How does a helix get a grip on a loop? This site on the Obg domain of the GTPase Obg, from Wolbachia sp. subsp. Drosophila simulans, is made mostly of loops. They mix aromatic rings, acidic side chains and exposed backbone, so a binder has to cover greasy surface without leaving polar groups stranded.

The target sequence is: MGFIDEVKLCLKAGDGGDGCASFRREKFVEFGGPNGGNGGKGGNIVFISDANLNTLLHFRYRRHIKADSGKNGAGRDRSGTAGKDVILKVPVGAQIIDEESEEIIVDLDKPGMEFQVAQGGKGGLGNTNFKSSTNKAPRHFTYGQPGEEKHVLLKLKVL

The starting design, a 64-residue minibinder with two helices, is: LAEKVREIRSMLEFSQAQLAAAIADGGSEEAVQQFRDDVAFFRRRYAELVARKLRQEAREERRQ

Modelled complex:
């Protein structure tokens, strides 16, 4: 067990859940109105600087970080639940660097700084969103949007 | 990465079909705009992934 001052991470924000295309079922009616709910938002990935940390050792065995995806929408106007965010604590003075571009994304040089590094995907729209005077039984829905994926290098400046 | 490109392409094609269907069904301008926004998102994501795939392939070719 040693001191780690530089680490590469693969970060995946959660995907949005899909919208639902569904209809009310009623006796003696072929199709009721739309009742498909929206998908939930995917979880974000957020860094927070912590004055009580001085190493990146807690990432030694956790280099692939994934936030939860939102749940799909369902019938009966039920929206999918949002995915949980992932909160990652780093020492004050940590720099977050985009691995591909090599540009510094953010410098967390004060305690308690928060930075969202990866955006969770938007939830999809259920068919209830597409009811109109000309289409009272829409079959439209949207997929959830995929969450962001980031490859970053974390570096401690004071080395 | 090829799998992600194929997946996003499929989502883009689906979004384009949804937009076309919404216009044909006389959907509200609000509903049609939601599909336009969706198409725009997946077009951008598709372009980004294709560019990444091409850069990866170029790096592998130089190693030969």
């Amino acid at each position: 067990m040693g001191f780690i001052d530089e680490v590469k991470l693969c970060l995946k924000a959660g995907d949005g859940g899909d919208g639902c295309a569904s209809f009310r079922r009623e006796k003696f009616v072929e199709f009721g109105g739309p009742n498909g709910g929206n998908g939930g938002k995917g979880g974000n990935i957020v860094f927070i600087s912590d004055a009580n940390l001085n190493t990146l050792l807690h990432f030694r065995y956790r280099r692939h970080i994934k936030a939860d995806s939102g749940k799909n929408g369902a019938g009966r106007d039920r929206s999918g639940t949002a995915g949980k965010d992932v909160i990652l604590k780093v020492p004050v003075g940590a720099q977050i660097i985009d691995e591909e571009s090599e540009e510094i994304i953010v410098d967390l040089d004060k305690p308690g700084m928060e930075f969202q590094v990866a955006q969770g995907g938007k939830g999809g729209l259920g068919n209830t969103n597409f009811k109109s005077s000309t289409n009272k039984a829409p079959r439209h829905f949207t997929y959830g949007q995929p969450g962001e994926e980031k490859h970053v290098l974390l570096k401690l400046k004071v080395l | 990465l090829a799998e992600k490109v194929r997946e996003i392409r499929s989502m883009l094609e689906f979004s384009q079909a949804q937009l076309a269907a919404a216009i044909a069904d006389g959907g509200s301008e609000e509903a049609v705009q939601q599909f336009r926004d969706d198409v725009a998102f997946f077009r951008r994501r598709y372009a980004e992934l294709v560019a990444r795939k091409l850069r990866q392939e170029a790096r592998e070719e130089r190693r030969q």

All structures and changes in binding described here are computed by a model, and none is measured. Substitutions always refer to the binder, and each step is made on, and compared with, the best design so far.

Q: What does F35H do in the binder's second helix?

A: It gives a predicted loss. F35 rests against the target's F130, H140 and T142, while the histidine variant cannot be placed reliably. Histidine keeps a flat ring but is smaller and more polar, so it may cover this patch less well.

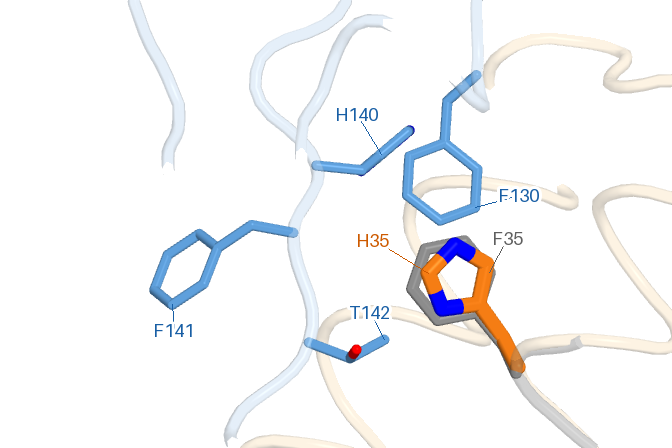
F35H laid onto the earlier design's pose near target F130, H140, F141 and T142, with the old side chain gray, the new one orange and target residues blue. Here and below, any dashes link polar atoms that lie close in one sampled model; the text counts only contacts that most of the models share.

Q: How does I8M+D38L fare, with a substitution in each helix?

A: The pair comes out behind in the prediction. Beforehand, I8 touches target P146 and D38 lies against target T142. Both replacements are hydrophobic, but without a dependable pose for the variant, the contacts cannot show which is responsible.

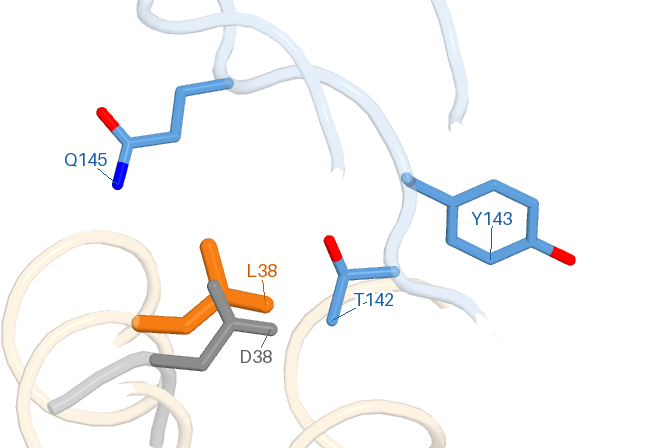
D38L beside target T142, Y143 and Q145.

Q: What happens with F35D?

A: Predicted affinity decreases, and the binder's placement is uncertain. Aspartate puts a short, charged side chain where a ring meets target F130, H140 and T142. It probably gives up nonpolar contact, and its charge would be costly to shield from water.

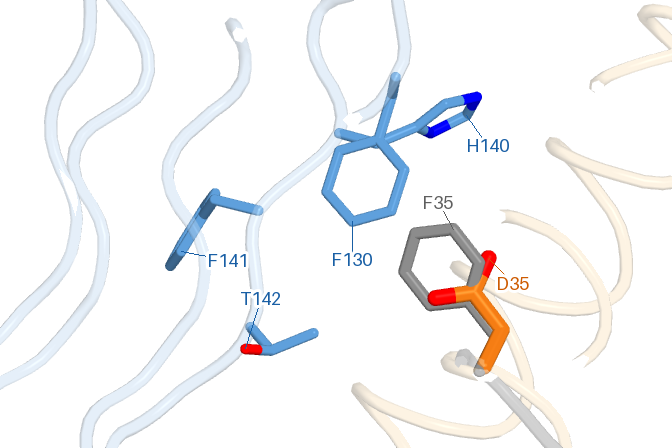
F35D laid onto the earlier pose, with target F130, H140, F141 and T142.

Q: And R55K, toward the end of the second helix?

A: The prediction is essentially unchanged, and the starting design stays. R55 forms a salt bridge with target E100. Lysine keeps the positive charge and might do the same, although the variant's pose is too uncertain to tell.

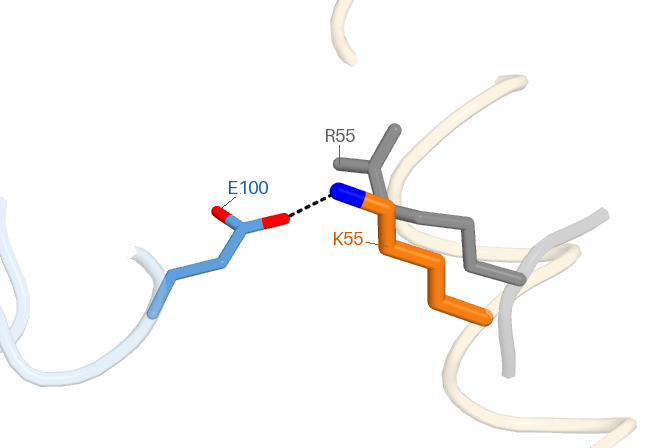
R55K next to target E100.

Q: What is the effect of D25Y+F35S?

A: This variant is predicted to bind worse. D25 only grazes target T134, N135 and H140, whereas F35 sits firmly in the interface. Shrinking that ring to serine is a plausible cause, given the earlier steps, but there is no reliable pose and the tyrosine's effect is not isolated.

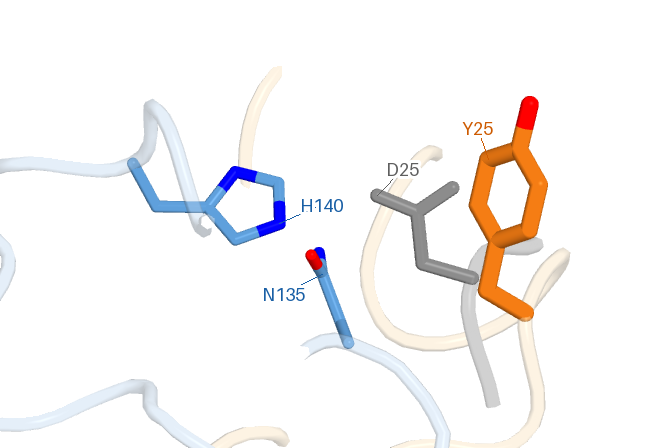
D25Y laid onto the earlier pose, near target N135 and H140.

Q: Where does F41L+R45N leave the design?

A: It falls behind in the prediction. F41 lies across target Q145 and P146, while R45 touches P146 and hydrogen bonds to the backbone of G147. The smaller replacements may not reach this stretch of loop, though the model cannot settle where the variant sits.

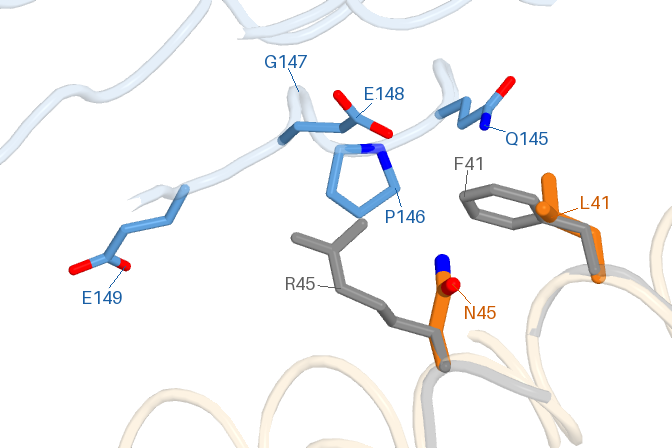
F41L and R45N along target Q145, P146, G147, E148 and E149.

Q: What comes of I8A+F35Q?

A: The result is a predicted loss, with no trustworthy pose. Alanine trims the side chain that meets target P146, and glutamine replaces the ring beside target F130 with a polar amide. Either could cost hydrophobic contact.

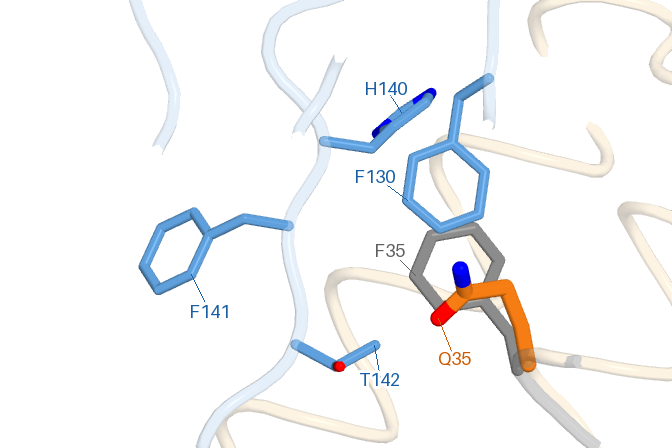
F35Q laid onto the earlier pose, among target F130, H140, F141 and T142.

Q: How about M11E, in the first helix?

A: Predicted affinity decreases. The flexible, nonpolar M11 leans on the ring of target Y143. A charged glutamate is probably a poorer partner for that surface, although its own contacts cannot be assigned with confidence.

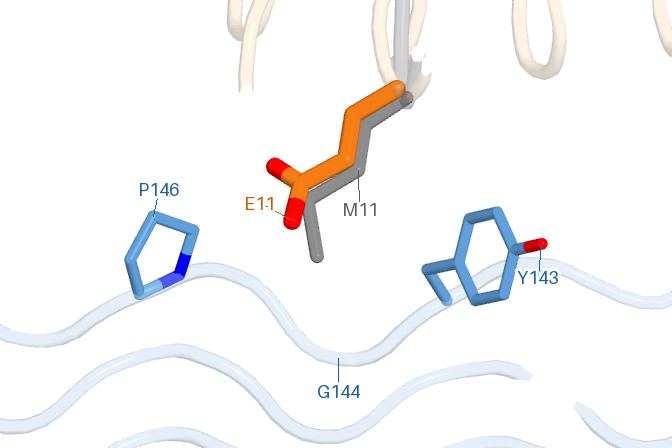
M11E laid onto the earlier pose, near target Y143, G144 and P146.

Q: What does G27L do in the loop between the helices?

A: It brings a predicted gain and is carried forward. Glycine makes no consistent contact, but leucine reaches target F130, N135 and H140, which likely buries more nonpolar surface. Target H140 also changes partners, picking up binder D25 while losing its hydrogen bond and contact with binder Q18.

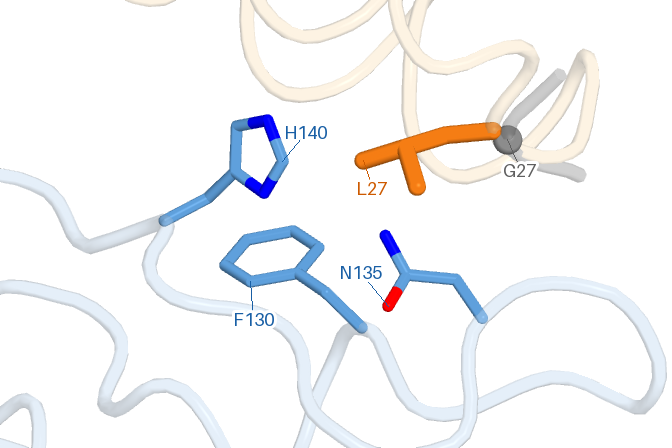
G27L with target F130, N135 and H140.

Q: With L27 in place, what follows from F14K+R55W?

A: The pair is predicted to bind better, and both substitutions stay. F14 touches target F141 and Y143, of which K14 keeps only Y143. W55 trades the salt bridge with target E100 for contact with E99 and E100.

Elsewhere, binder Q18, F35 and R52 gain contact with target Y143, F141 and E100 respectively, while binder L27 lets go of F130 and N135. The benefit may lie in this wider adjustment, and neither substitution can be credited alone.

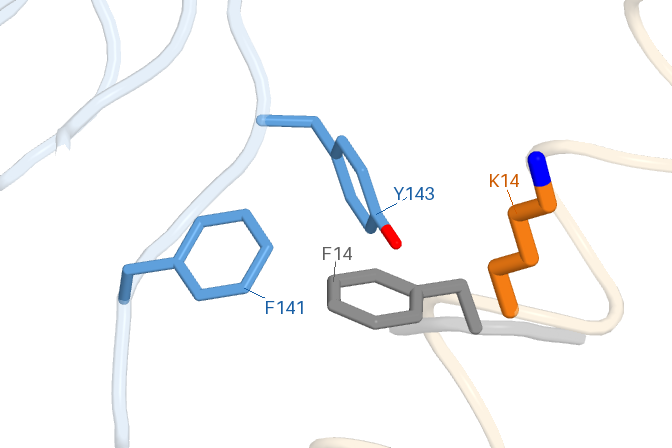
F14K beside target F141 and Y143.

Q: How does the design respond to F41H+F42M?

A: It suffers a large predicted loss. H41 keeps target Q145 but loses P146, while M42 retains P146 and adds Q145. Binder M11 also parts from target Y143. Aromatic rings often sit well against proline, so removing both phenylalanines may loosen the fit along this loop.

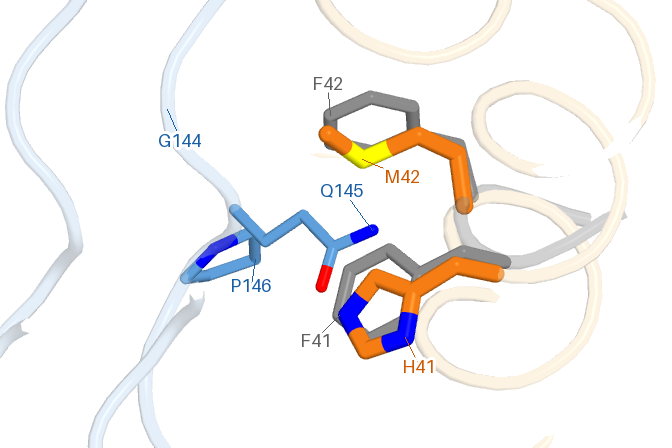
F41H and F42M near target G144, Q145 and P146.

Q: What about Q18Y+F35L?

A: Predicted affinity decreases sharply, and no pose is convincing. In the best design so far, Q18 hydrogen bonds to the backbone of target F141 and touches Y143, while F35 meets F130, H140, F141 and T142. Tyrosine lacks the amide and leucine lacks the flat ring, so either set of contacts could suffer.

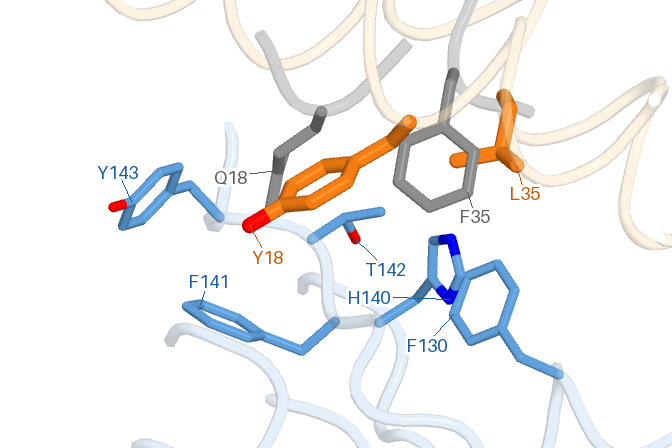
Q18Y and F35L with target F130, H140, F141, T142 and Y143.

Q: What does A31G+D38Q change?

A: It comes out ahead in the prediction and becomes the best design so far. Q38 keeps the contact with target T142 and adds a hydrogen bond to the backbone of Y143. G31 only brushes target F130, which alanine rests against, but binder L27 and Q34 pick up contact with that ring.

Glutamine is longer than aspartate and can donate hydrogen bonds as well as accept them. That is an appealing explanation, though the rearrangement around F130 may also contribute.

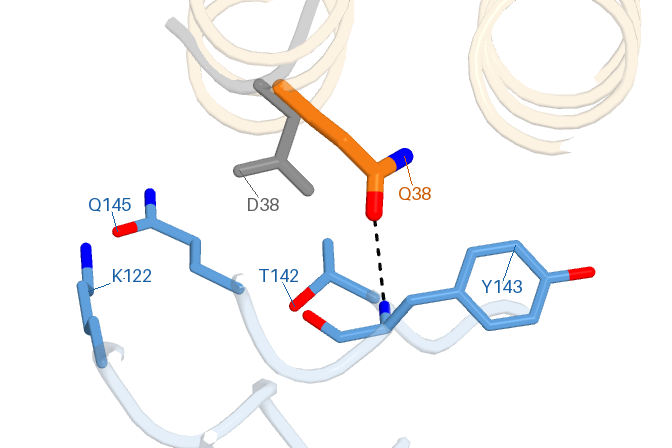
D38Q near target K122, T142, Y143 and Q145.

Q: How does M11I+Q38N compare?

A: It is predicted to bind far worse. I11 has no stable contact to replace that of methionine with target Y143. N38 loses the backbone hydrogen bond and merely skims target T142, Y143 and Q145. Both swaps look conservative, yet both shorten the side chain's reach, which likely matters here.

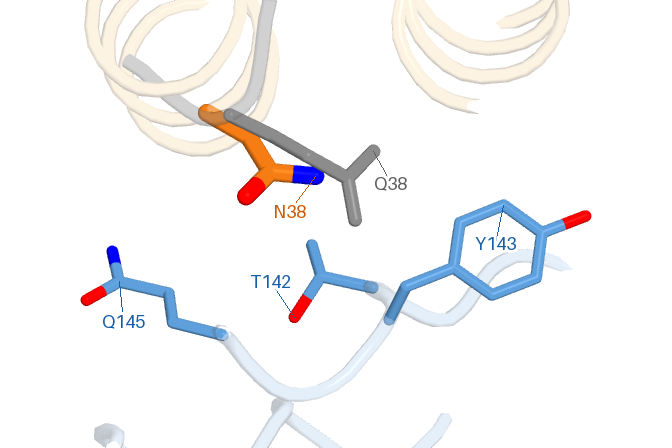
Q38N beside target T142, Y143 and Q145.

Q: What results from Q18M+F35V?

A: The variant lands far behind in the prediction. M18 touches target H140 and F141, but the hydrogen bond to the F141 backbone is gone. V35 holds on to target F130 alone, giving up H140, F141 and T142. The missing polar link and the smaller footprint may both play a part.

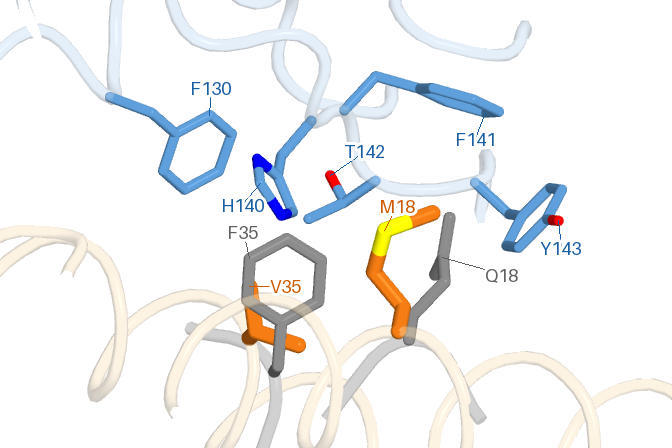
Q18M and F35V with target F130, H140, F141, T142 and Y143.

Q: What is the outcome of K14E+R52F?

A: Predicted binding stays about level, so neither is kept. E14 hydrogen bonds to target Y143, where lysine simply rests against it. R52 has salt bridges to target E100 and E149, a hydrogen bond to the E149 backbone and contact with H151, while F52 retains only H151. The substitutions may offset each other, but the contacts do not readily explain the tie.

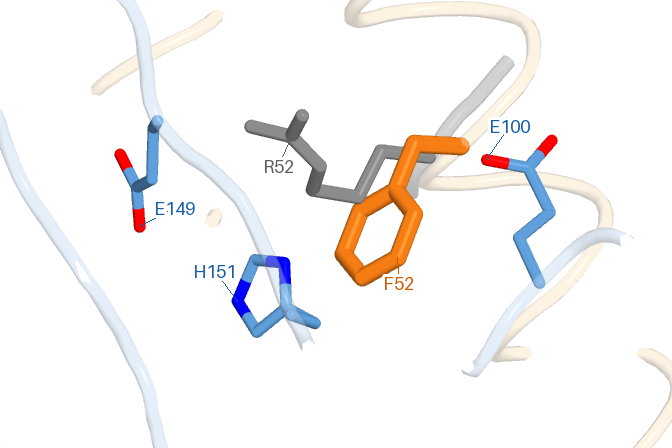
R52F near target E100, E149 and H151.

Q: How does Q34K+W55R turn out?

A: There is little predicted change, and the pair is not carried forward. K34 lies against target L125 and F130 just as glutamine does. R55 exchanges tryptophan's contact with target E99 and E100 for the original salt bridge to E100. Both positions seem to accept more than one chemistry.

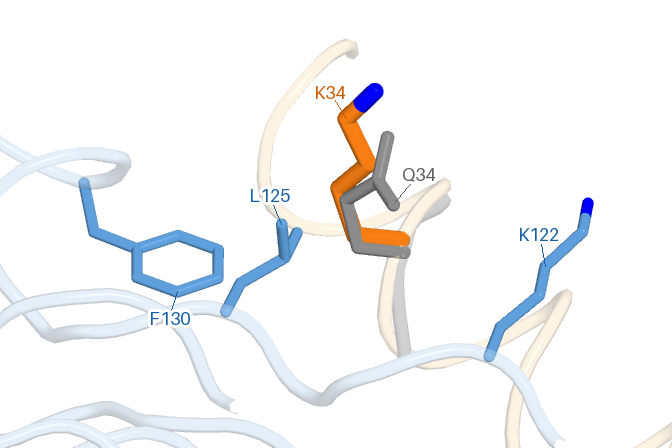
Q34K beside target K122, L125 and F130.

The best design overall carries F14K+G27L+A31G+D38Q+R55W. Its interface is modelled with confidence, and it is predicted to bind far better than the start.

Its sequence is: LAEKVREIRSMLEKSQAQLAAAIADGLSEEGVQQFRDQVAFFRRRYAELVARKLWQEAREERRQ

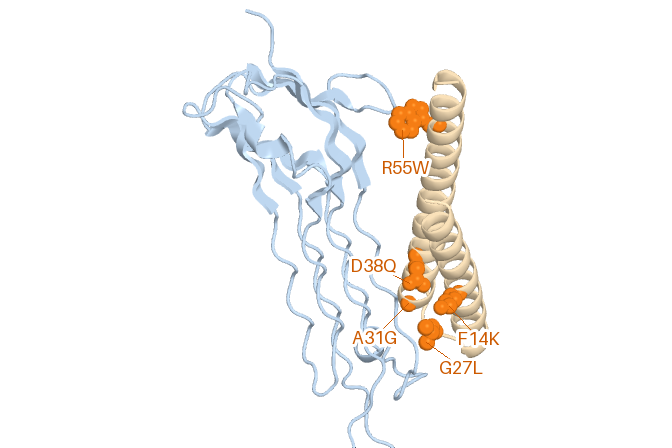
The whole final complex, with the target pale blue, the binder pale orange and side chains that differ from the start as orange spheres.

What the predictions favor is a binder that follows the target loop from H140 to G147 and covers nearby F130. Binder position 35 prefers phenylalanine: histidine and aspartate each fall behind alone, as does every pair that replaces it. Leucine at binder position 27 extends that hydrophobic cover. Farther along, the model favors methionine at 11 against target Y143 and, on the evidence of paired substitutions, phenylalanines at 41 and 42 against target P146.

The favored polar residues are long enough to reach the target's backbone: binder Q18 to F141, Q38 to Y143, and R45 to P146 and G147. Their support also comes from paired steps. At the edge, binder K4, R52 and R59 form salt bridges with the target's glutamates, while positions 14, 34, 52 and 55 appear fairly tolerant. The predictions argue against shrinking the central aromatic residues, putting a negative charge at 11 or 35, and shortening or removing the groups that hydrogen bond to the target's backbone.